Editing a nanobody against a DUF2116 family Zn-ribbon protein

The target is a DUF2116 family Zn-ribbon domain-containing protein from a Bacteroidales bacterium.

Target sequence: MYKPINPEHQNSHCLECGEPIYGRADKKFCNSGCRNSFHAHLRSEGRQKKHITLNLLAANYGILENLLRIQKTSCPMDSLLDMGFRPEYVTHTAEKRGRHTEYRCFDIAYYISAAKIFNLHRV

Starting nanobody, numbered sequentially along the chain: QVQLQESGGGLVQPGGSLRLSCAASGDISSLLNIGWYRQSPGKQRELVATILDDDSINHVYSVKGRFTISRENAKNAWYLQMNSLKPEDTGVYYCHAEFEDDTDSWGQGTQVTVSS

Predicted complex (target, then binder):
């Protein structure tokens, strides 16, 4: 007696193309082509997320670097925000002896009080 | 309203030491930091060292280990102890105070000359 493909296996679908897959219960892809494409998409998404953050950090760095170039060691936060500064994007934070937290954007460090950054300097 | 007065500059030979003083008059209750800046001939004014209101200290790389900034509790006074002085340390040294209300104050400067 010849038995057709079990319909329950059609609930197992390829993670890349979405088509039904047949074979072992742990099979996740139709073939190596779908598996390779799936993993390539994941790597591309990861690269895009990292690129977005790095661009925001680079934009912050450019703003801070321009302030240092004109010998400004402090700036009101409202002015920084108008320049496109994103204060949530930093490369490092460190607590100093007292109540201040040192923020860093690569080799430029600063502090935040009330409504401004201050003590902007290279490390 | 806060005024700063530097003192302690002078002529010194290479390898020597000087101690600069900065005295503030007026209300410093909103002070964020005191900084020492220097301006060498033909160059822009540059930060040398800072001390925050919580006594945190930062030095630029070129003076780290040679200069020490400190605060005296006996009045509104700060010091820059400069050791192992080099000819490139020559310049006018300024004291600077920064406050929470976006105001700042500069001293008039004191000359430091390192020459044999």
């Amino acid at each position: 007696m010849y038995k057709p493909i079990n319909p329950e296996h059609q609930n197992s679908h390829c993670l890349e193309c979405g088509e039904p897959i047949y074979g072992r219960a742990d099979k996740k892809f139709c073939n190596s082509g779908c598996r390779n494409s799936f993993h390539a998409h994941l790597r591309s998404e990861g690269r895009q997320k990292k690129h977005i953050t790095l661009n925001l950090l680079a934009a912050n760095y450019g703003i801070l670097e321009n302030l240092l170039r004109i010998q400004k060691t402090s700036c009101p936060m409202d002015s920084l925000l108008d320049m496109g500064f994103r204060p949530e994007y930093v490369t490092h934070t460190a607590e100093k002896r007292g109540r201040h937290t040192e923020y860093r954007c690569f080799d430029i460090a600063y502090y935040i009080s009330a409504a401004k950054i201050f003590n902007l300097h290279r490390v | 309203q806060v005024q700063l007065q530097e003192s302690g500059g002078g002529l010194v030979q290479p390898g020597g030491s000087l101690r600069l003083s900065c005295a503030a008059s007026g209300d410093i209750s909103s002070l964020l930091n005191i900084g020492w800046y220097r301006q060498s001939p033909g160059k822009q004014r540059e930060l040398v060292a800072t001390i925050l209101d919580d006594d945190s200290i930062n030095h630029v790389y070129s003076v780290k280990g040679r200069f020490t900034i400190s605060r005296e509790n006996a009045k509104n006074a700060w010091y820059l102890q400069m050791n192992s002085l080099k000819p490139e340390d020559t310049g006018v040294y300024y004291c600077h105070a920064e406050f929470e209300d976006d105001t700042d104050s500069w001293g008039q400067g004191t000359q430091v000359t390192v020459s044999s």

All structures and changes in binding here are computational predictions, not measurements.

Mutant 1. E98D shortens an acidic side chain in the binder's CDR3. The starting design cannot be placed reliably on the target, so Glu98 has no known partner. In the E98D variant, the predicted interaction with the target is strengthened, and this becomes the parent sequence. Asp98 forms a salt bridge with target Lys116. The charge is unchanged, so the shorter side chain probably positions it better.

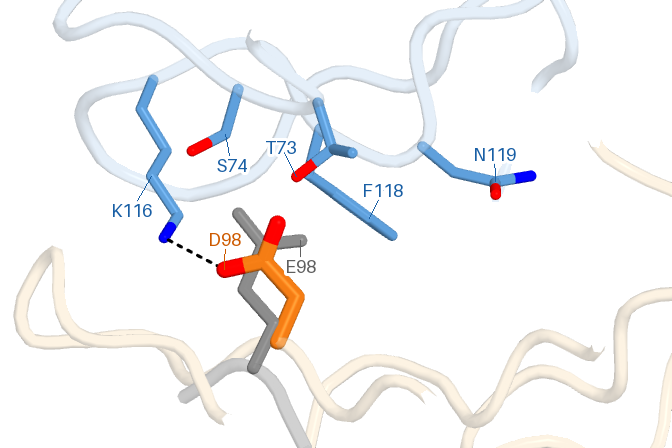
E98D, with the old side chain in gray, the new one in orange and target residues including Ser74 and Lys116 in blue. These views use one predicted model apiece and draw its polar contacts as dashes; the text counts only contacts that most of the models share.

Mutant 2. L52K/D54Y/S56Y alters CDR2, where Leu52 rests against target His100 and Tyr111, Asp54 against target Arg97, and Ser56 against target Lys96. Swapping in these edits is expected to leave the nanobody a far weaker binder, so the parent sequence stays. No reliable complex emerges. An added positive charge and bulky rings may suit this basic loop poorly, though their effects cannot be separated.

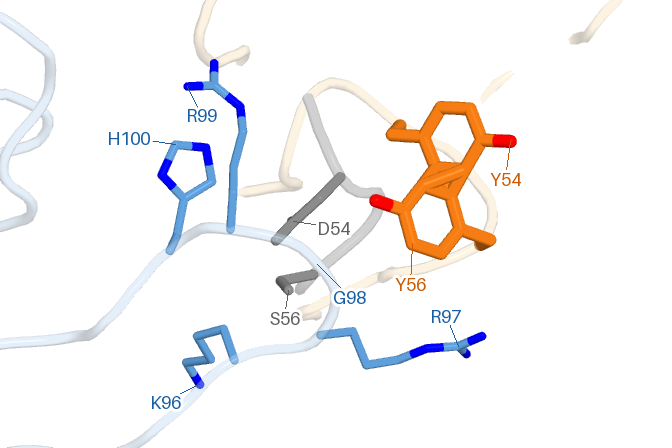
D54Y and S56Y, laid onto the parent's pose, beside target Lys96 through His100.

Mutant 3. I57Y/H96V/D98Y replaces Ile57, which grazes target Lys96, His96, which hydrogen-bonds to target Thr73, and Asp98, the partner of target Lys116. It seems from the prediction that this mutant binds far less strongly than the parent sequence, and it is dropped. Its placement is uncertain, but valine cannot supply histidine's side-chain hydrogen bond and tyrosine cannot supply the salt bridge, so either loss could contribute.

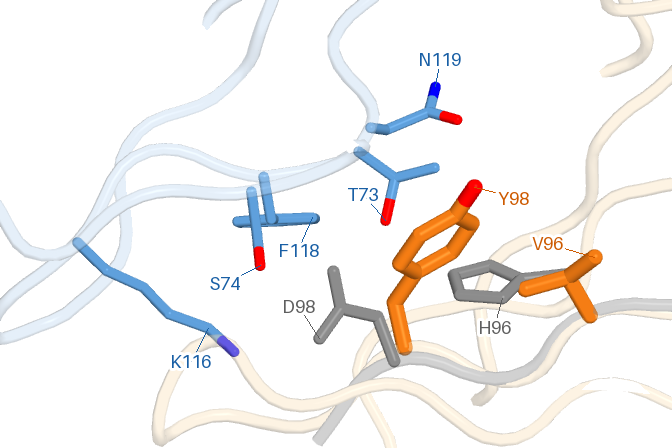
D98Y and H96V, overlaid on the parent's pose, near target Thr73, Ser74 and Lys116.

Mutant 4. L32W enlarges a CDR1 residue that sits against target Ser113 and Phe118. What is modeled here is L32W alone, and it appears to impair binding severely, so leucine stays. The nanobody no longer has a well-defined position on the target. Both side chains are hydrophobic, which suggests that the indole ring is too large for the space.

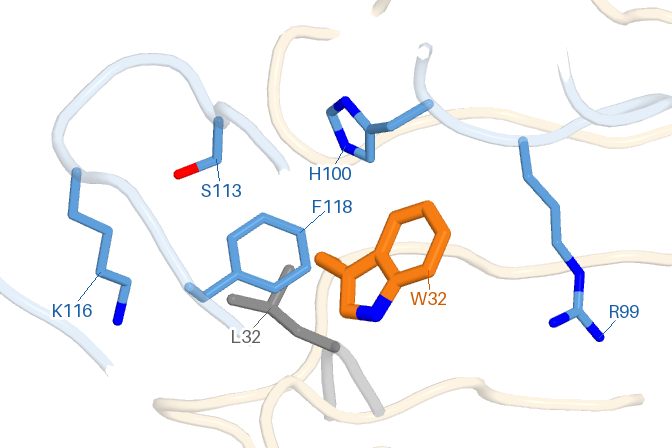
L32W beside target Ser113, Lys116 and Phe118.

Mutant 5. D98F puts an aromatic ring in place of the aspartate paired with target Lys116. In this variant, the computed interaction is greatly weakened, and Asp98 is retained. No new contacts can be assigned with confidence. Together with the first mutant, this suggests that the position needs both negative charge and a short reach.

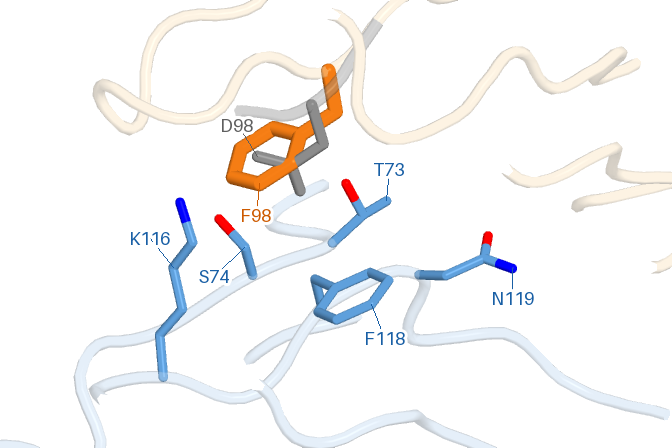
D98F among target Thr73, Ser74, Lys116 and Phe118.

Mutant 6. N58T changes a CDR2 asparagine that hydrogen-bonds to target Lys96 and Tyr111. Swapping in threonine is predicted to leave an about equally good binder, and the parent sequence stands. Thr58 only brushes target Lys96, Glu102 and Tyr111. Elsewhere, the backbone of binder Arg45 gains a hydrogen bond to target Gln71, and binder Glu100 trades its bond to the target's Ala114 backbone for a salt bridge with target Arg99. These gains may offset the losses.

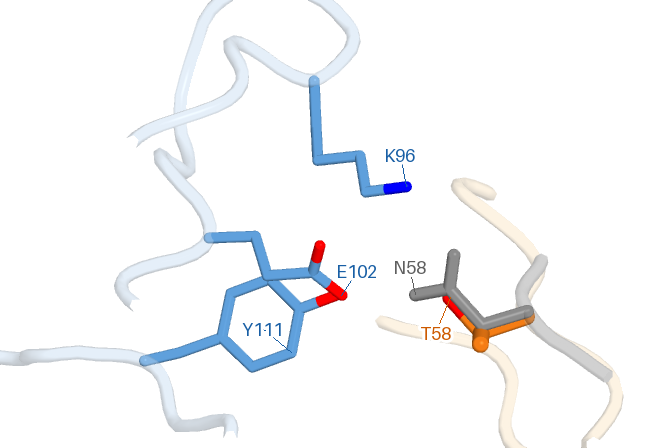
N58T facing target Lys96, Glu102 and Tyr111.

Mutant 7. L52G/F99W/E100N spans CDR2 and CDR3. Binder Leu52 contacts target His100 and Tyr111, the Phe99 backbone hydrogen-bonds to target Lys116, and Glu100 bonds to target Ser113 and the Ala114 backbone. The modeled mutant seems to bind far less strongly than the parent sequence and is set aside. Its orientation is unresolved. Losing leucine's hydrophobic surface is one plausible cause, but the CDR3 edits may matter as much.

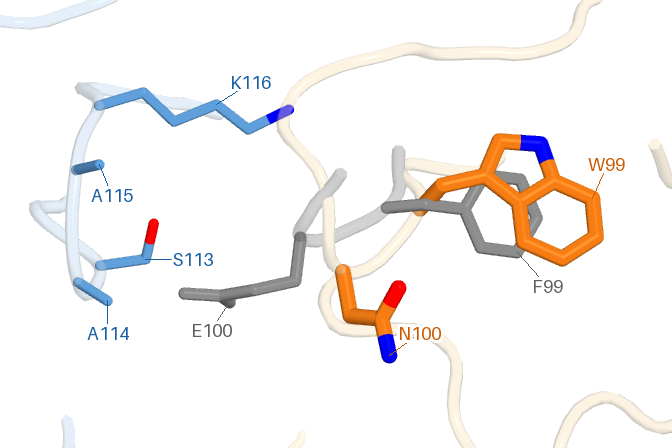
E100N and F99W, placed in the parent's pose, beside target Ser113 through Lys116.

Mutant 8. L32Q/D53N/N58S edits Leu32, next to target Ser113 and Phe118, and Asn58, bonded to target Lys96 and Tyr111. It also replaces Asp53, which makes a salt bridge with target Arg99 and a hydrogen bond to target His100. Modeled together, the edits appear to impair binding greatly, and none is kept. No dependable binding geometry is found. Since position 58 tolerates threonine, the added polarity at 32 and the lost charge at 53 are likelier causes.

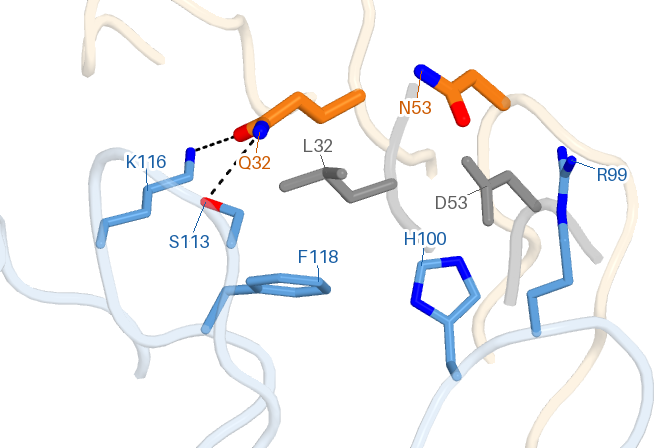
L32Q and D53N with target Arg99, His100, Ser113 and Phe118.

Mutant 9. L32Y/D98L/E100Y replaces the binder's Leu32 beside target Phe118, its Asp98 paired with target Lys116, and its Glu100 bonded to target Ser113 and Ala114. In this variant, the predicted interaction is much weakened, so the parent sequence is unchanged. The complex is too uncertain to read. The result echoes the single edits that put a large ring at 32 or remove the acid at 98, and leaves the effect of Tyr100 unknown.

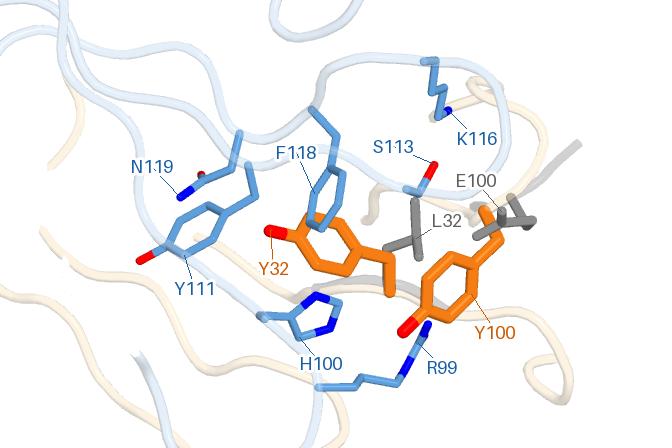
E100Y and L32Y, superimposed on the parent's pose, near target Ser113, Lys116 and Phe118.

Mutant 10. L32T/D102S/T103G shrinks Leu32, the neighbor of target Ser113 and Phe118, along with CDR3 residues that only skim target Lys116 and, for Asp102, Pro76. Swapping these in is expected to give about as good a binder, and they are not carried forward. Thr32 still meets target Phe118. Binder Asp54 gains a bond to the target's His100 backbone, while contacts with target Arg99, Ala114 and Asn119 are lost. Position 32 apparently accepts a smaller branched residue, at least in this combination.

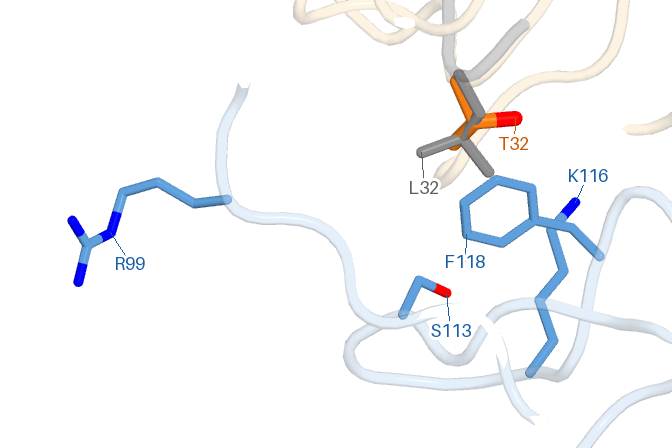
L32T near target Ser113 and Phe118.

Mutant 11. D53T removes the CDR2 carboxylate that engages target Arg99 and His100. It seems that this variant, as computed, binds far less strongly than the parent sequence, so Asp53 stays. The mutant finds no convincing fit. An acid probably suits this basic loop, although mutant 10 loses the Arg99 salt bridge at no net cost, so the bond to target His100 or aspartate's shape may also count.

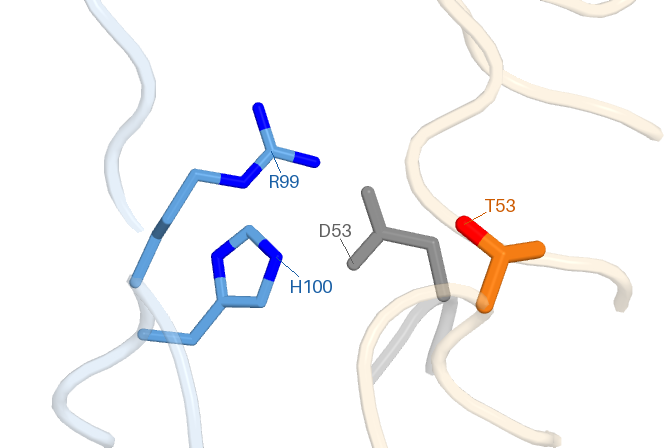
D53T beside target Arg99 and His100.

Mutant 12. L32F/N33D/D98E changes binder Leu32 and Asn33, which together cover target Ser113, Phe118 and Asn119, and returns the partner of target Lys116 to glutamate. When modeled, the combination appears to impair binding sharply, and it is discarded. Its contacts cannot be established. Undoing the first edit may be explanation enough, though a ring at 32 could add crowding.

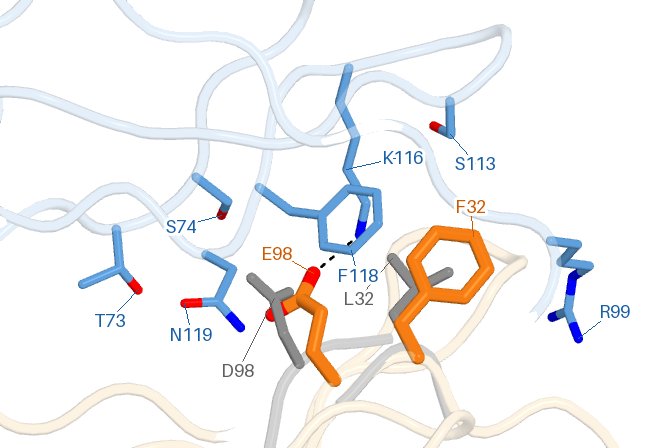
L32F and D98E with target Ser74, Ser113, Lys116 and Phe118.

Mutant 13. N33S trims the CDR1 residue lying against target Phe118 and Asn119. In the N33S variant, the predicted interaction is roughly preserved, and the parent sequence remains. Ser33 keeps the Phe118 contact, and binder Thr50 gains a hydrogen bond to target Asn119. That may help offset looser packing of binder His96 against target Thr73 and the loss of binder Glu100's bonds to target Ser113 and Ala114.

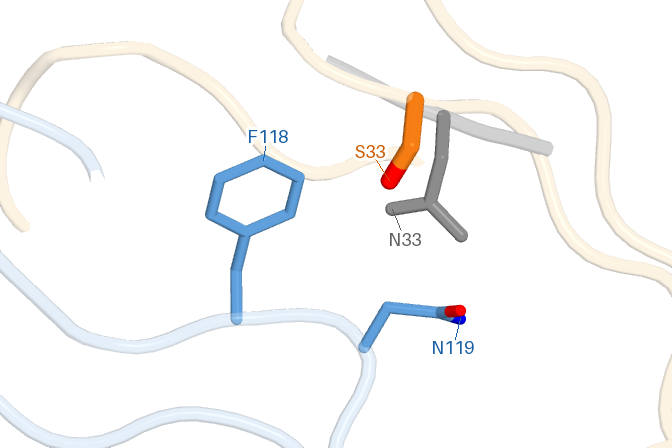
N33S next to target Phe118 and Asn119.

Mutant 14. T50R/N58Y/F99D replaces Thr50, which touches target Asn119, Asn58, which bonds to target Lys96 and Tyr111, and Phe99, whose backbone bonds to target Lys116. Swapping in this set is predicted to leave a far weaker binder, and it is not adopted. There is no trustworthy arrangement to inspect. The larger CDR2 side chains may crowd the interface, but no single edit can be blamed.

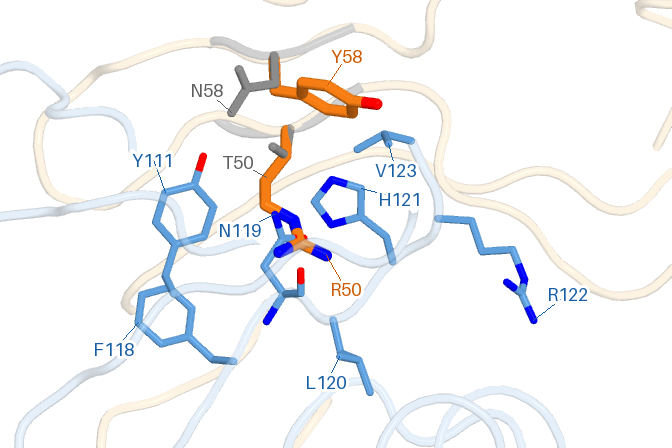
N58Y and T50R, laid onto the parent's pose, near target Tyr111, Asn119 and His121.

Mutant 15. S56N lengthens the CDR2 serine resting against target Lys96. The variant seems, in the prediction, to bind less strongly than the parent sequence and is dropped. Asn56 keeps that contact and adds a hydrogen bond to the target's Arg97 backbone, while binder Glu100 loses its bond to target Ala114. Accommodating the longer side chain may cost more than the new bond returns.

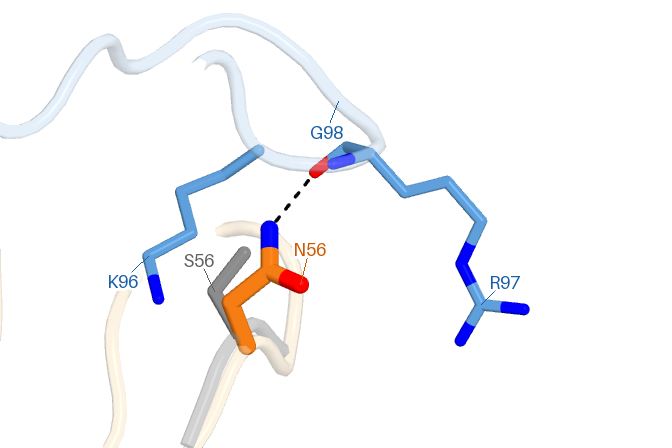
S56N alongside target Lys96, Arg97 and Gly98.

Mutant 16. S56T/N58E/D102N edits Ser56 beside target Lys96, Asn58 bonded to target Lys96 and Tyr111, and Asp102 at the fringe of target Pro76 and Lys116. What is modeled is the whole set, and it appears to enhance binding, making this the parent sequence. Glu58 forms a salt bridge with target Lys96, despite the like charge of target Glu102 nearby. Thr56 and Asn102 keep their predecessors' contacts, and binder Asn33 loses its packing against target Asn119. The salt bridge is a plausible source of the gain, but no mutant isolates it.

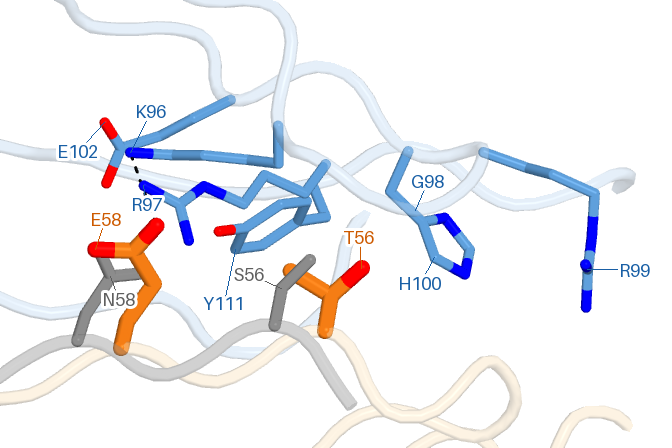
N58E and S56T with target Lys96, Glu102 and Tyr111.

Mutant 17. T56R puts a long, positive side chain where threonine meets target Lys96. In the T56R variant, the computed interaction is weakened, so Thr56 stays. Arg56 keeps the contact and hydrogen-bonds to the backbone of target Arg97 and His100. As with asparagine here, extra bonds bring no benefit. The site probably prefers a compact residue, and the basic loop may also repel arginine.

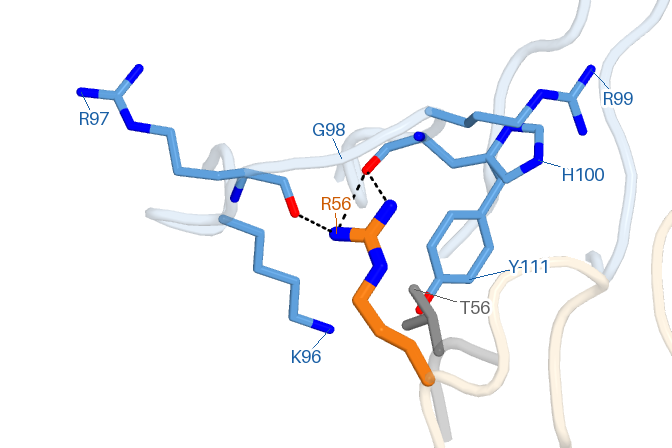
T56R near target Lys96, Arg97 and His100.

Mutant 18. D101I replaces a CDR3 aspartate that has no lasting contact with the target. Swapping in isoleucine is predicted to leave the nanobody a stronger binder, and the edit joins the parent sequence. Ile101 makes no consistent contact either, so the contacts do not explain the gain. An effect on loop shape or overall charge is possible.

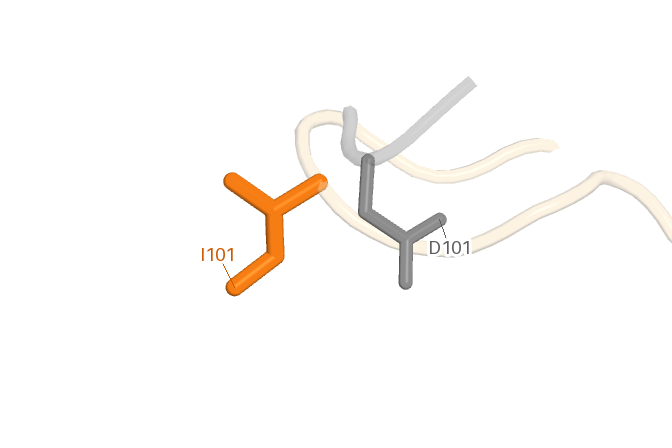
D101I, with no target residue close enough to be drawn.

Mutant 19. T50E/L52E/H96Y changes Thr50 beside target Asn119, Leu52 nestled among target His100, Tyr111 and Phe118, and His96 bonded to target Thr73. It seems that the modeled variant binds far less strongly than the parent sequence, which is retained. No clear binding mode emerges. Burying a charge among aromatic rings is probably costly, though the other edits may contribute.

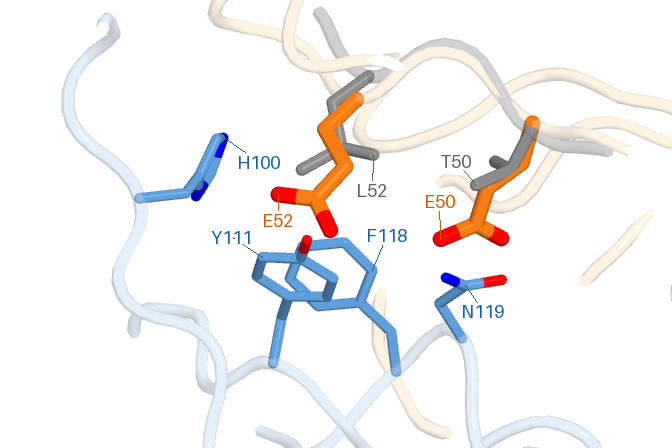
L52E and T50E, overlaid on the parent's pose, among target His100, Tyr111, Phe118 and Asn119.

The best design carries S56T/N58E/E98D/D101I/D102N. It is predicted to bind far better than the starting nanobody, with moderate confidence in the modeled interface.

Final sequence: QVQLQESGGGLVQPGGSLRLSCAASGDISSLLNIGWYRQSPGKQRELVATILDDDTIEHVYSVKGRFTISRENAKNAWYLQMNSLKPEDTGVYYCHADFEINTDSWGQGTQVTVSS

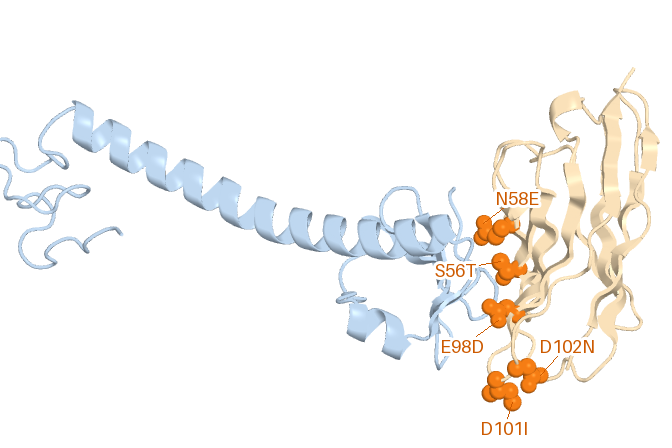
The final complex, with the target in pale blue, the binder in pale orange and the side chains that differ from the start as orange spheres.

The predictions favor a binder that meets this target's basic residues with well-placed acids. The clearest cases are Asp98, which engages target Lys116 and Ser74 and outperforms even glutamate, and Asp53, which engages target Arg99 and His100. Glu58 opposite target Lys96 fits the pattern, although its support comes from a combined edit.

They also favor moderately sized hydrophobic residues against the target's aromatic patch: Leu32 on target Phe118, and Leu52 among target His100, Tyr111 and Phe118. Compact polar side chains suit binder positions 33, 50 and 56. Binder His96 hydrogen-bonds to target Thr73, which framework Tyr37 and Trp106 also touch, while binder Glu100 and the Phe99 backbone hold the target's Ser113 to Lys116 stretch. Isoleucine is preferred to aspartate at binder position 101, for reasons that remain unclear.

The predictions disfavor large rings at binder positions 32 and 98, loss of the aspartate at 53 or 98, and longer side chains at 56, even when these add hydrogen bonds. Charged residues at 50 and 52 also look risky, though they appear only alongside other edits.